# Edits to a minibinder against an actinomycete colicin-like immunity protein

Target, the self-protective colicin-like immunity protein from Actinomycetes (possibly a single domain of it): MTGPGLDEIEAWFDAVLSGRVTRDEADRWAMRWLRDDSAGLVELDAEQLWALDLLGGIDLPDGSGAGFLHSEEQVREWRDEVRVRRRQSA

Starting design, a 64-residue minibinder: MKTIEEVVKDIEEMVEAGELAEALIYILKKAQEFIDDEDVRILFEMAIDVMDMYREYIRKENGQ

Backbone model:
């Protein structure tokens, strides 16, 4: 398997929450892996798919276009869940 | 607890009703509740499809 581990995915969540990367950058990074998996170029397991799928679309606007569909609080909750799963896998 | 089949039906009903954002949020929430690899992959694939629909919907609403 050549896809990112939960430690790297968690780091991307941390980077989004701290402002080190934009949500657009995180979406593009995650979607590259997801599209490569769909094309058969990599084989992601269910845990990788689950975690990457949270980052894929993180840049989606809300219906008004003034903000994001997913709140910062929601993104923080997802980061915490990825962290829990990473620790359980260690 | 809903089965994967019941969850899929719920998602399809939301999409048919045009509730794309709601469908996506539901999928991501339900994906946390399943541990079977096949079920998670089904939900992931549906999430990607719904995200594509949502992006297209927003693009059209913004005059793209």
């Amino acid at each position: 398997m050549t896809g990112p581990g939960l430690d790297e995915i968690e780091a991307w969540f941390d980077a989004v929450l701290s402002g080190r990367v934009t949500r657009d950058e995180a979406d593009r990074w995650a979607m590259r892996w997801l599209r490569d998996d769909s094309a058969g170029l990599v084989e992601l397991d269910a845990e990788q798919l689950w975690a990457l799928d949270l980052l894929g679309g993180i840049d989606l606007p809300d219906g008004s276009g003034a903000g994001f569909l997913h709140s910062e609080e929601q993104v923080r909750e997802w980061r915490d869940e990825v962290r829990v799963r990473r620790r359980q896998s260690a | 607890m809903k089965t994967i089949e019941e969850v899929v039906k719920d998602i399809e009903e939301m999409v048919e009703a045009g509730e794309l954002a709601e469908a996506l949020i539901y999928i991501l929430k339900k994906a946390q509740e399943f541990i079977d690899d096949e079920d998670v992959r089904i939900l992931f694939e549906m999430a990607i499809d719904v995200m594509d629909m949502y992006r297209e919907y927003i693009r059209k609403e913004n005059g793209q």

The binder's second and third helices lay across a mostly helical site. On the target, A46, L49 and W50 formed a nonpolar patch toward one end, and a loop bearing L60, P61 and L69 formed another at the opposite end. The target's acidic D27, D37, D53 and D59 were spread among these surfaces.

All structures and binding changes here were computed by a model that predicts and rates each variant's interface, and none was measured.

## Trial 1: A21I

Binder A21, in helix 2, rested against target L69 and was changed to isoleucine. Computed binding fell sharply, and the edit was dropped. The variant could not be placed on the target with confidence, perhaps because a branched side chain needed more room than the loop allowed.

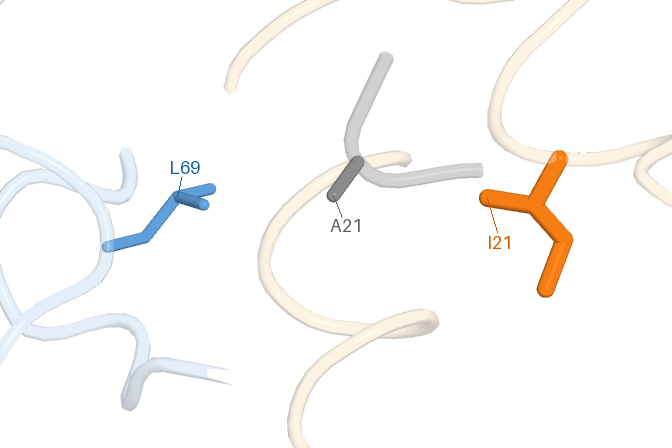
A21I near target L69, overlaid on the earlier pose, with the old side chain gray, the new one orange and target residues blue. The close-ups each come from a single predicted structure, whose polar contacts are dashed; a bond that most other predictions lack is treated as absent in the text.

## Trial 2: R55M

In helix 3, binder R55 formed salt bridges with target D27 and D59 and lay against L60. Replacing it with methionine sent computed binding far down, so arginine stayed. No reliable pose emerged. Methionine can mimic the nonpolar stem of arginine but carries no charge, which suggests that pairing with the acids mattered.

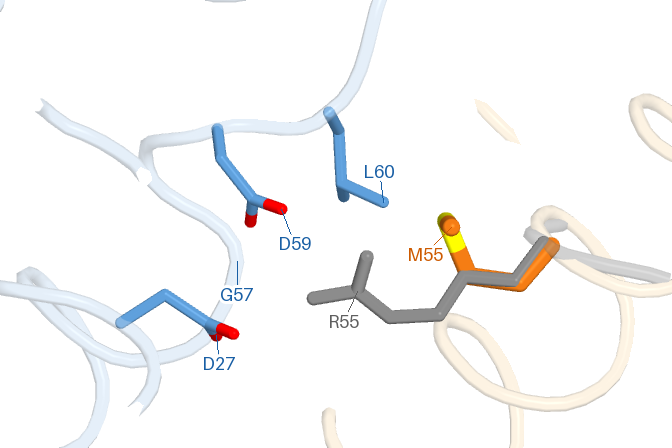
R55M overlaid on the earlier pose, with target D27, D59 and L60.

## Trial 3: L24H

Histidine replaced binder L24, a helix 2 residue that only grazed target L60, L69 and H70. Computed binding held about level, and the edit was not kept. The histidine met target L60 and hydrogen-bonded to H70. Elsewhere, the backbone of binder Q32 bonded to target R85, and binder M51 shifted from target G56 to M31. The new bonds may only have repaid the cost of taking polar groups out of water.

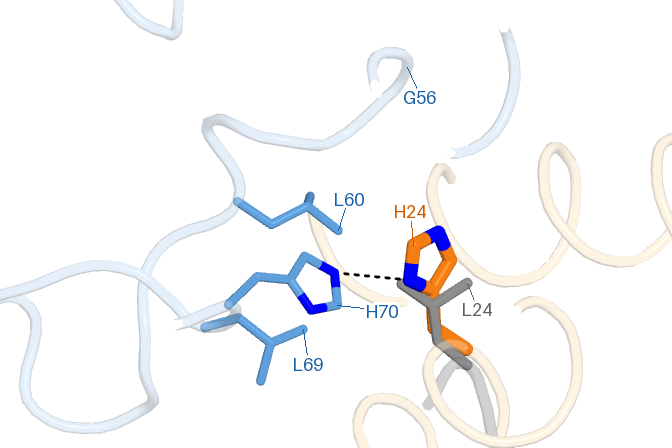
L24H with target G56, L60, L69 and H70.

## Trial 4: L24V

The same loosely engaged binder leucine was shortened to valine. This made little difference to computed binding, and the start remained the best design so far. Valine settled against target L69. With both a polar ring and a small branched group tolerated, position 24 seemed to contribute little.

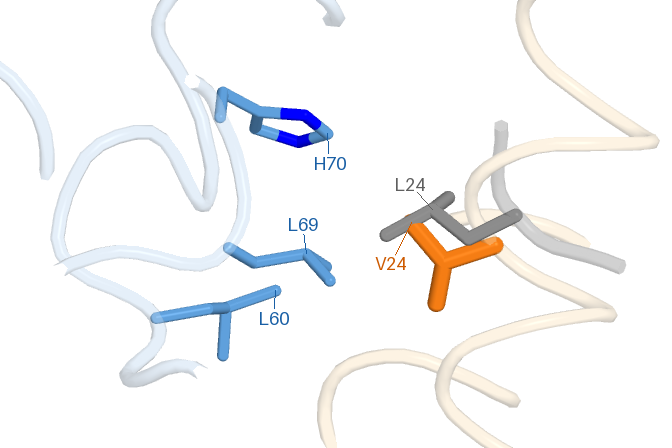
L24V with target L60, L69 and H70.

## Trial 5: Y54S

Binder Y54, in helix 3, covered target L60 and P61 and hydrogen-bonded to the P61 backbone. With serine in its place, computed binding dropped steeply, and tyrosine was retained. The prediction gave no dependable arrangement of the two chains. Serine has a hydroxyl too, but it was probably too short to reach the loop and offered no ring to lay over the proline.

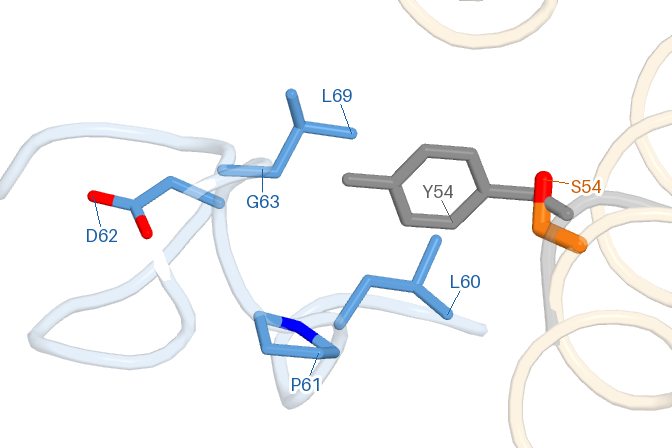
Y54S overlaid on the earlier pose, with target L60, P61, D62, G63 and L69.

## Trial 6: R55Y

Tyrosine took the place of binder R55, the partner of target D27, D59 and L60. A large fall in computed binding followed, and the edit was discarded. The binder's placement became uncertain. An aromatic ring with a neutral hydroxyl apparently could not stand in for a flexible, positive side chain beside these acids.

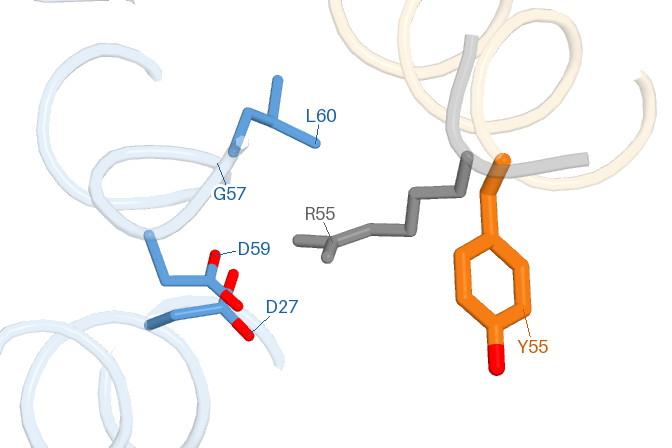
R55Y overlaid on the earlier pose, with target D27, D59 and L60.

## Trial 7: D37A

The binder's D37, early in helix 3, made only glancing contact with target A46 and was changed to alanine. Computed binding went up, making this the best design so far. Alanine sat against target D45 and A46, while binder E45 gained a hydrogen bond to target S38. Removing a negative charge near target D45 likely eased repulsion and let this end of the helix settle.

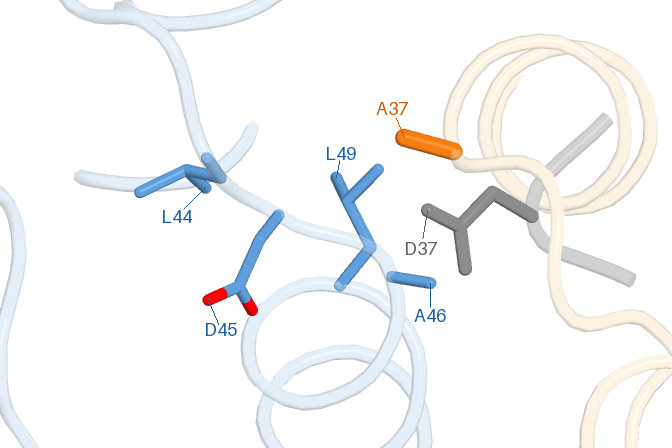
Binder D37A with target L44, D45, A46 and L49.

## Trial 8: R41E

Binder R41, in helix 3, formed a salt bridge with target D37, hydrogen-bonded to the target's L44 backbone and leaned on its L49. Reversing the charge with glutamate lowered computed binding, so the edit was set aside. Those contacts disappeared, as did the bond from binder E45 to target S38. The glutamate lay close to target D37, probably turning attraction into repulsion.

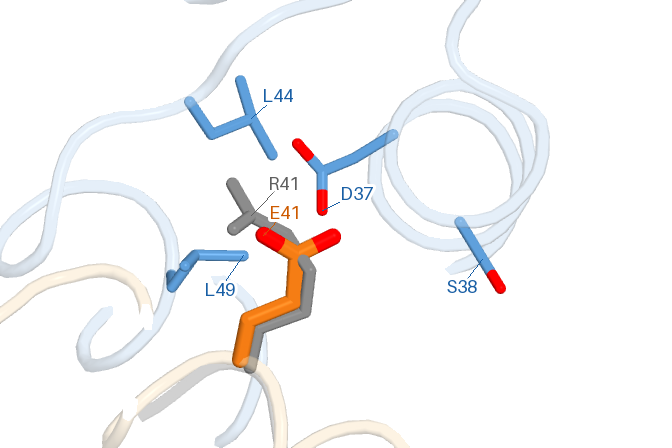
R41E with target D37, S38, L44 and L49.

## Trial 9: Q32W

Binder Q32, in helix 2, lay against target W50 and was enlarged to tryptophan. Computed binding went down, and the edit was not adopted. The new ring touched target W50, L54, E81 and R85, and binder M51 reached target M31. These added contacts did not explain the decline, though fitting so large a ring may have strained the surrounding interface.

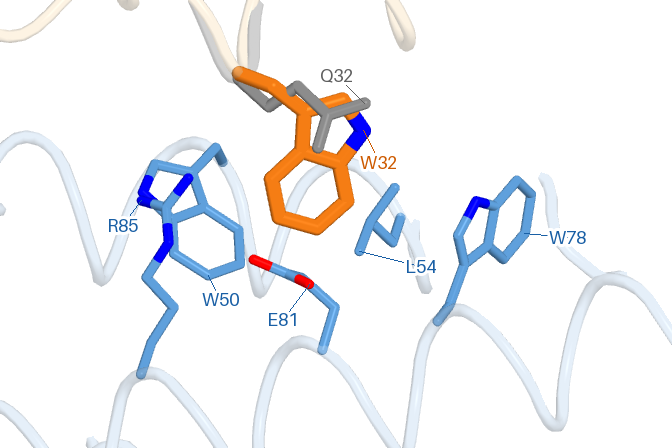
Q32W with target W50, L54, W78, E81 and R85.

## Trial 10: R55P

Proline was substituted for binder R55, which in the best design so far paired with target D59 and touched L60. Computed binding plunged, and arginine again stayed. No trustworthy complex was predicted. Like methionine and tyrosine, proline removed the positive charge, and it may also have distorted helix 3, since it cannot donate a backbone hydrogen bond.

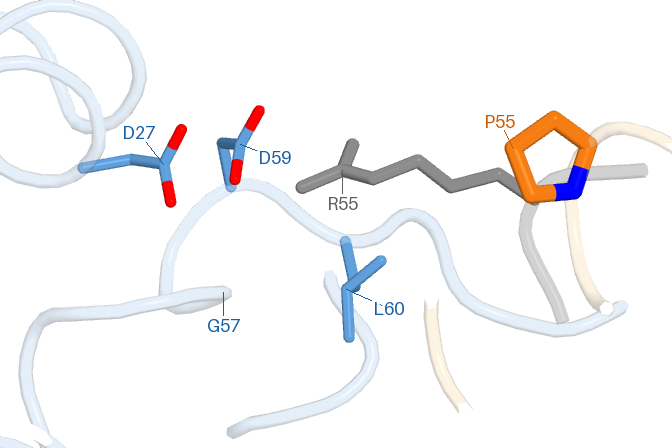
R55P overlaid on the earlier pose, with target D27, D59 and L60.

## Trial 11: Q32A

Binder Q32, still resting on target W50, was trimmed to alanine. Computed binding rose sharply, and the edit was carried forward alongside D37A. Alanine kept the W50 contact and its backbone hydrogen-bonded to target R85, although binder E45 lost its bond to target S38. The R85 bond had also appeared in trial 3 without benefit, so it was unlikely to be the whole explanation. Alanine ranked above glutamine, and glutamine above tryptophan, suggesting that a small side chain let helix 2 fit more comfortably.

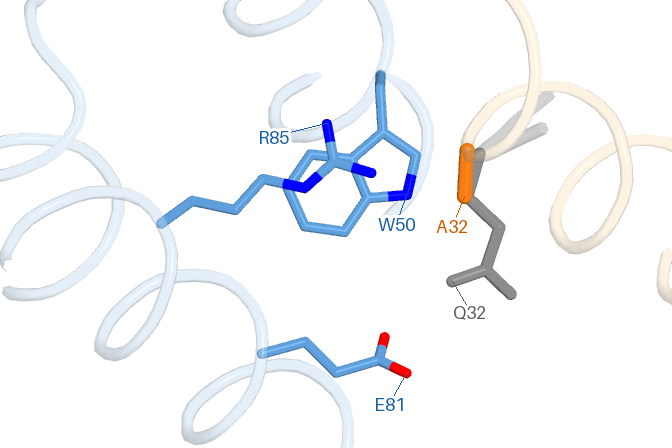
Q32A with target W50, E81 and R85.

## Trial 12: E33G

Binder E33, in helix 2, had no consistent contact with the target. Changing it to glycine drove computed binding far down, and glutamate was kept. The glycine brushed target P61, across the site from W50, which pointed to a different binder pose. No direct contact of E33 accounted for the loss, but glycine favors helices poorly and may have loosened this one.

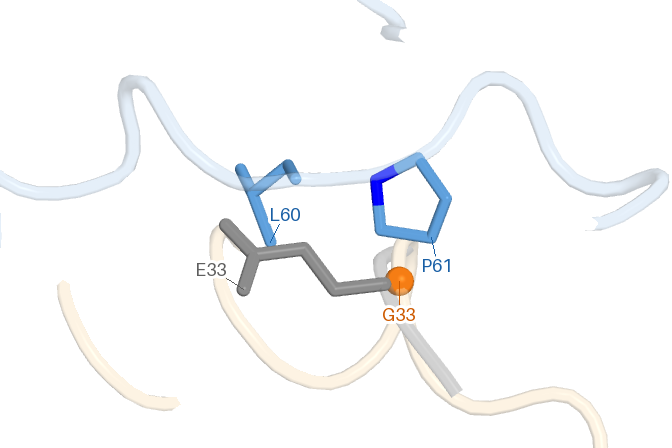
E33G with target L60 and P61, the earlier binder overlaid on the new pose.

## Trial 13: A31W

Tryptophan replaced binder A31, a helix 2 residue just within reach of target W50. The result was a steep drop in computed binding, and the edit was rejected. The ring contacted target L49, W50 and D53, while binder F44 regained target L49 and binder R55 regained target D27. However, binder L28, A32 and A37 lost their respective contacts with target D53, W50 and D45. The rigid ring probably acted as a wedge that displaced existing packing.

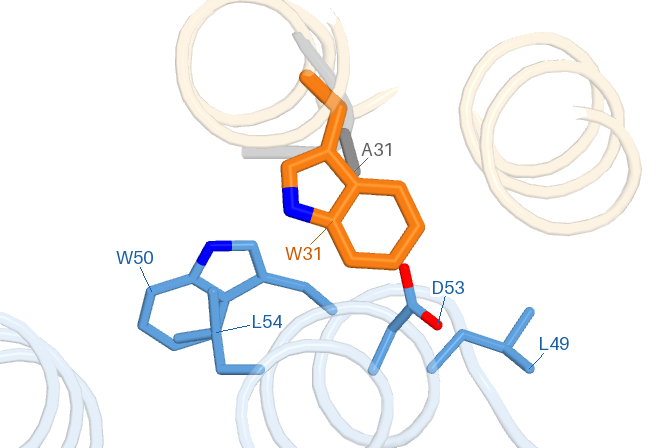
A31W with target L49, W50, D53 and L54.

## Trial 14: R41K

Binder R41, which engaged target D37, L49 and the L44 backbone, was exchanged for lysine. Computed binding declined, so arginine remained. Lysine preserved the salt bridge and the L49 contact but not the backbone hydrogen bond. Together with R41E, this suggested that the position needed both a positive charge and arginine's broad head, which can bond to several partners at once.

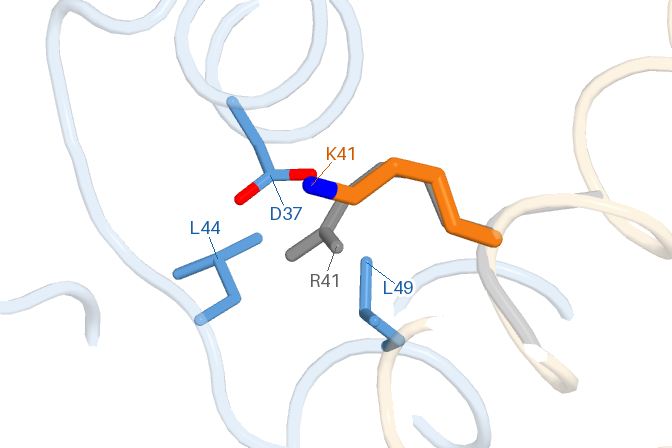
R41K with target D37, L44 and L49.

## Trial 15: F44V

Binder F44, in helix 3, by now touched target M31, L34 and D53. Valine at this position raised computed binding and joined D37A and Q32A in the best design so far. It nestled against target L34, L49 and D53. Nearby, binder A37 gained contact with target A46, binder V40 reached target W50, and binder E45 recovered its bond to target S38. The smaller nonpolar group seemed to let this stretch of helix seat more closely.

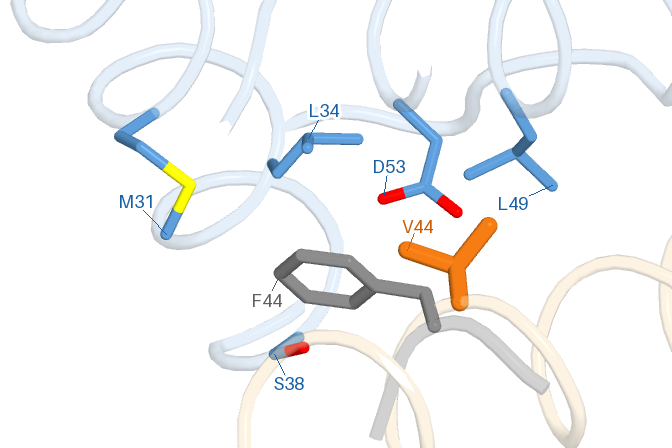
F44V with target M31, L34, S38, L49 and D53.

## Trial 16: V44R

The new binder V44, lying among target L34, L49 and D53, was changed to arginine. Computed binding went down by a wide margin, and valine stayed. Arginine still touched target L34 and D53, formed a salt bridge with target D37, and hydrogen-bonded to target S38 and the L34 backbone. Binder E45 lost its own S38 bond. Burying a long, charged side chain in a tight, largely nonpolar spot likely cost more than the new bonds returned.

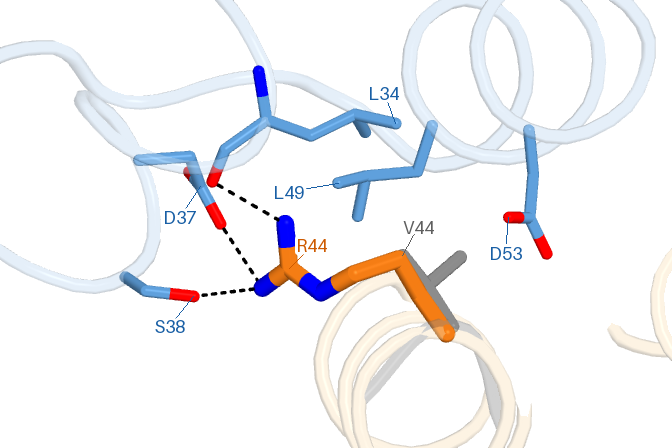
V44R with target L34, D37, S38, L49 and D53.

## Trial 17: A31M

Binder A31, in faint contact with target W50, was lengthened to methionine. Computed binding was essentially unchanged, and alanine was retained. Methionine lay against target W50 and D53, while binder V40 lost touch with W50, possibly an even trade. A flexible chain could presumably adapt to this space where tryptophan could not.

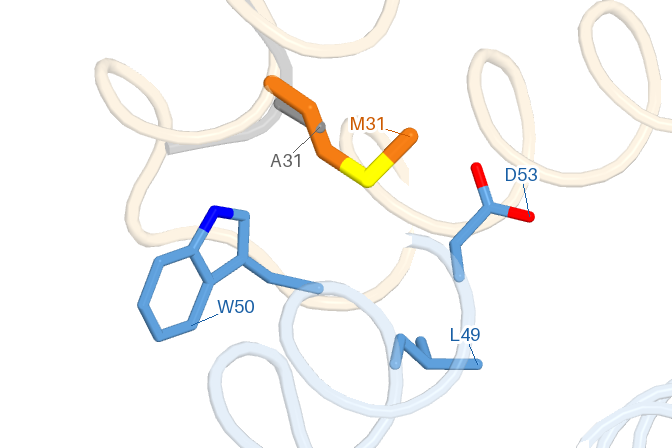
A31M with target L49, W50 and D53.

## Trial 18: A47Y

Tyrosine replaced binder A47, in helix 3, which only skimmed target D53. Computed binding stayed about where it was, so the edit was not carried forward. The ring covered target D53 and G56 and hydrogen-bonded to the G56 backbone. Binder M51 moved from target G56 to M31, and binder A21 and Y54 both lost target L69. The local gains appeared to be offset by these losses.

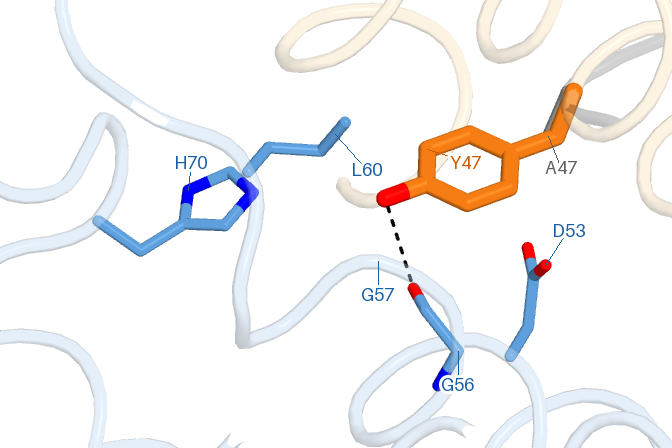
A47Y with target D53, G56, G57, L60 and H70.

## Trial 19: V40L

Binder V40, in helix 3, contacted target A46, L49 and W50. Extending it to leucine left computed binding much the same, and valine was kept. Leucine held target A46 and L49 but not W50. Binder E45 and M51 gained packing against target S38 and M31, respectively, whereas binder A32, A37 and Y54 lost target W50, D45 and L69. The interface seemed to absorb the extra bulk by rearranging.

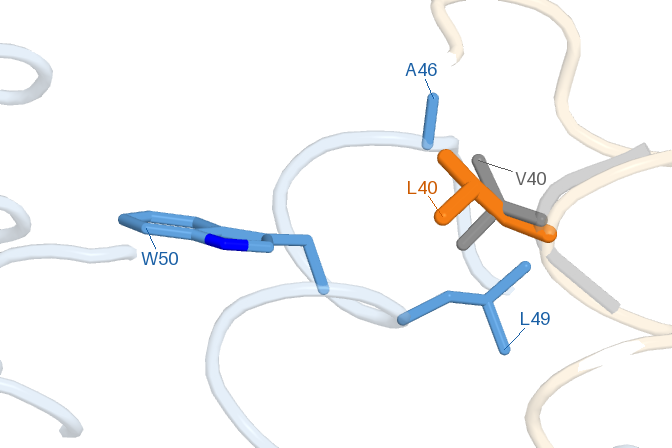
V40L with target A46, L49 and W50.

## The final design: Q32A, D37A and F44V

The best design overall came from trial 15: MKTIEEVVKDIEEMVEAGELAEALIYILKKAAEFIDAEDVRILVEMAIDVMDMYREYIRKENGQ

Its computed binding was far above that of the start, and its interface was predicted with confidence. Each retained edit had put a smaller, nonpolar side chain in place of a larger one.

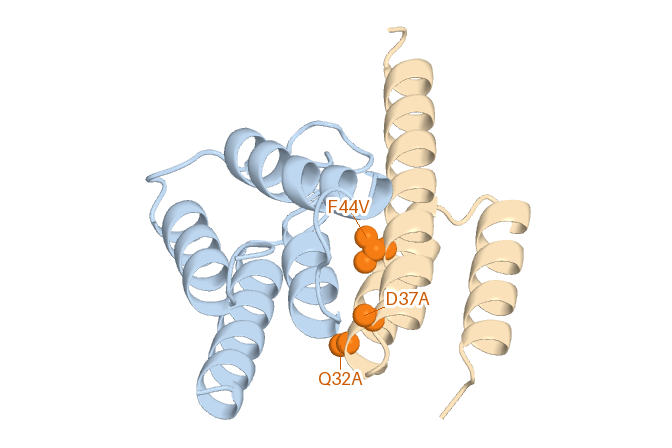
The final complex, with the target pale blue, the binder pale orange and the side chains changed by Q32A, D37A and F44V as orange spheres.

## What this target wants from a binder

The predictions favored three anchors on binder helix 3. Arginine at 41 joined target D37 and the L44 backbone, tyrosine at 54 covered the target loop at L60 and P61, and arginine at 55 paired with target D27 and D59. Every replacement tried at these positions lowered computed binding, even lysine at 41. Binder L28, I48, M51 and I58 supplied further nonpolar packing but were never varied.

Around the anchors, the predictions favored compact side chains: alanine at binder 21 against target L69, alanine at 32 against target W50, alanine at 37 beside target D45, and valine at 44 against target L34 and L49. Binder positions 24, 40 and 47 accepted the alternatives tried without gain, as did 31 with methionine.

The predictions disfavored extra bulk at binder 21 and 32, tryptophan at 31, acids at 37 and 41, and arginine at 44, along with the helix-weakening glycine at 33 and proline at 55. Added contacts alone were a poor guide, since computed binding rose only where a side chain became smaller and the anchors stayed in place.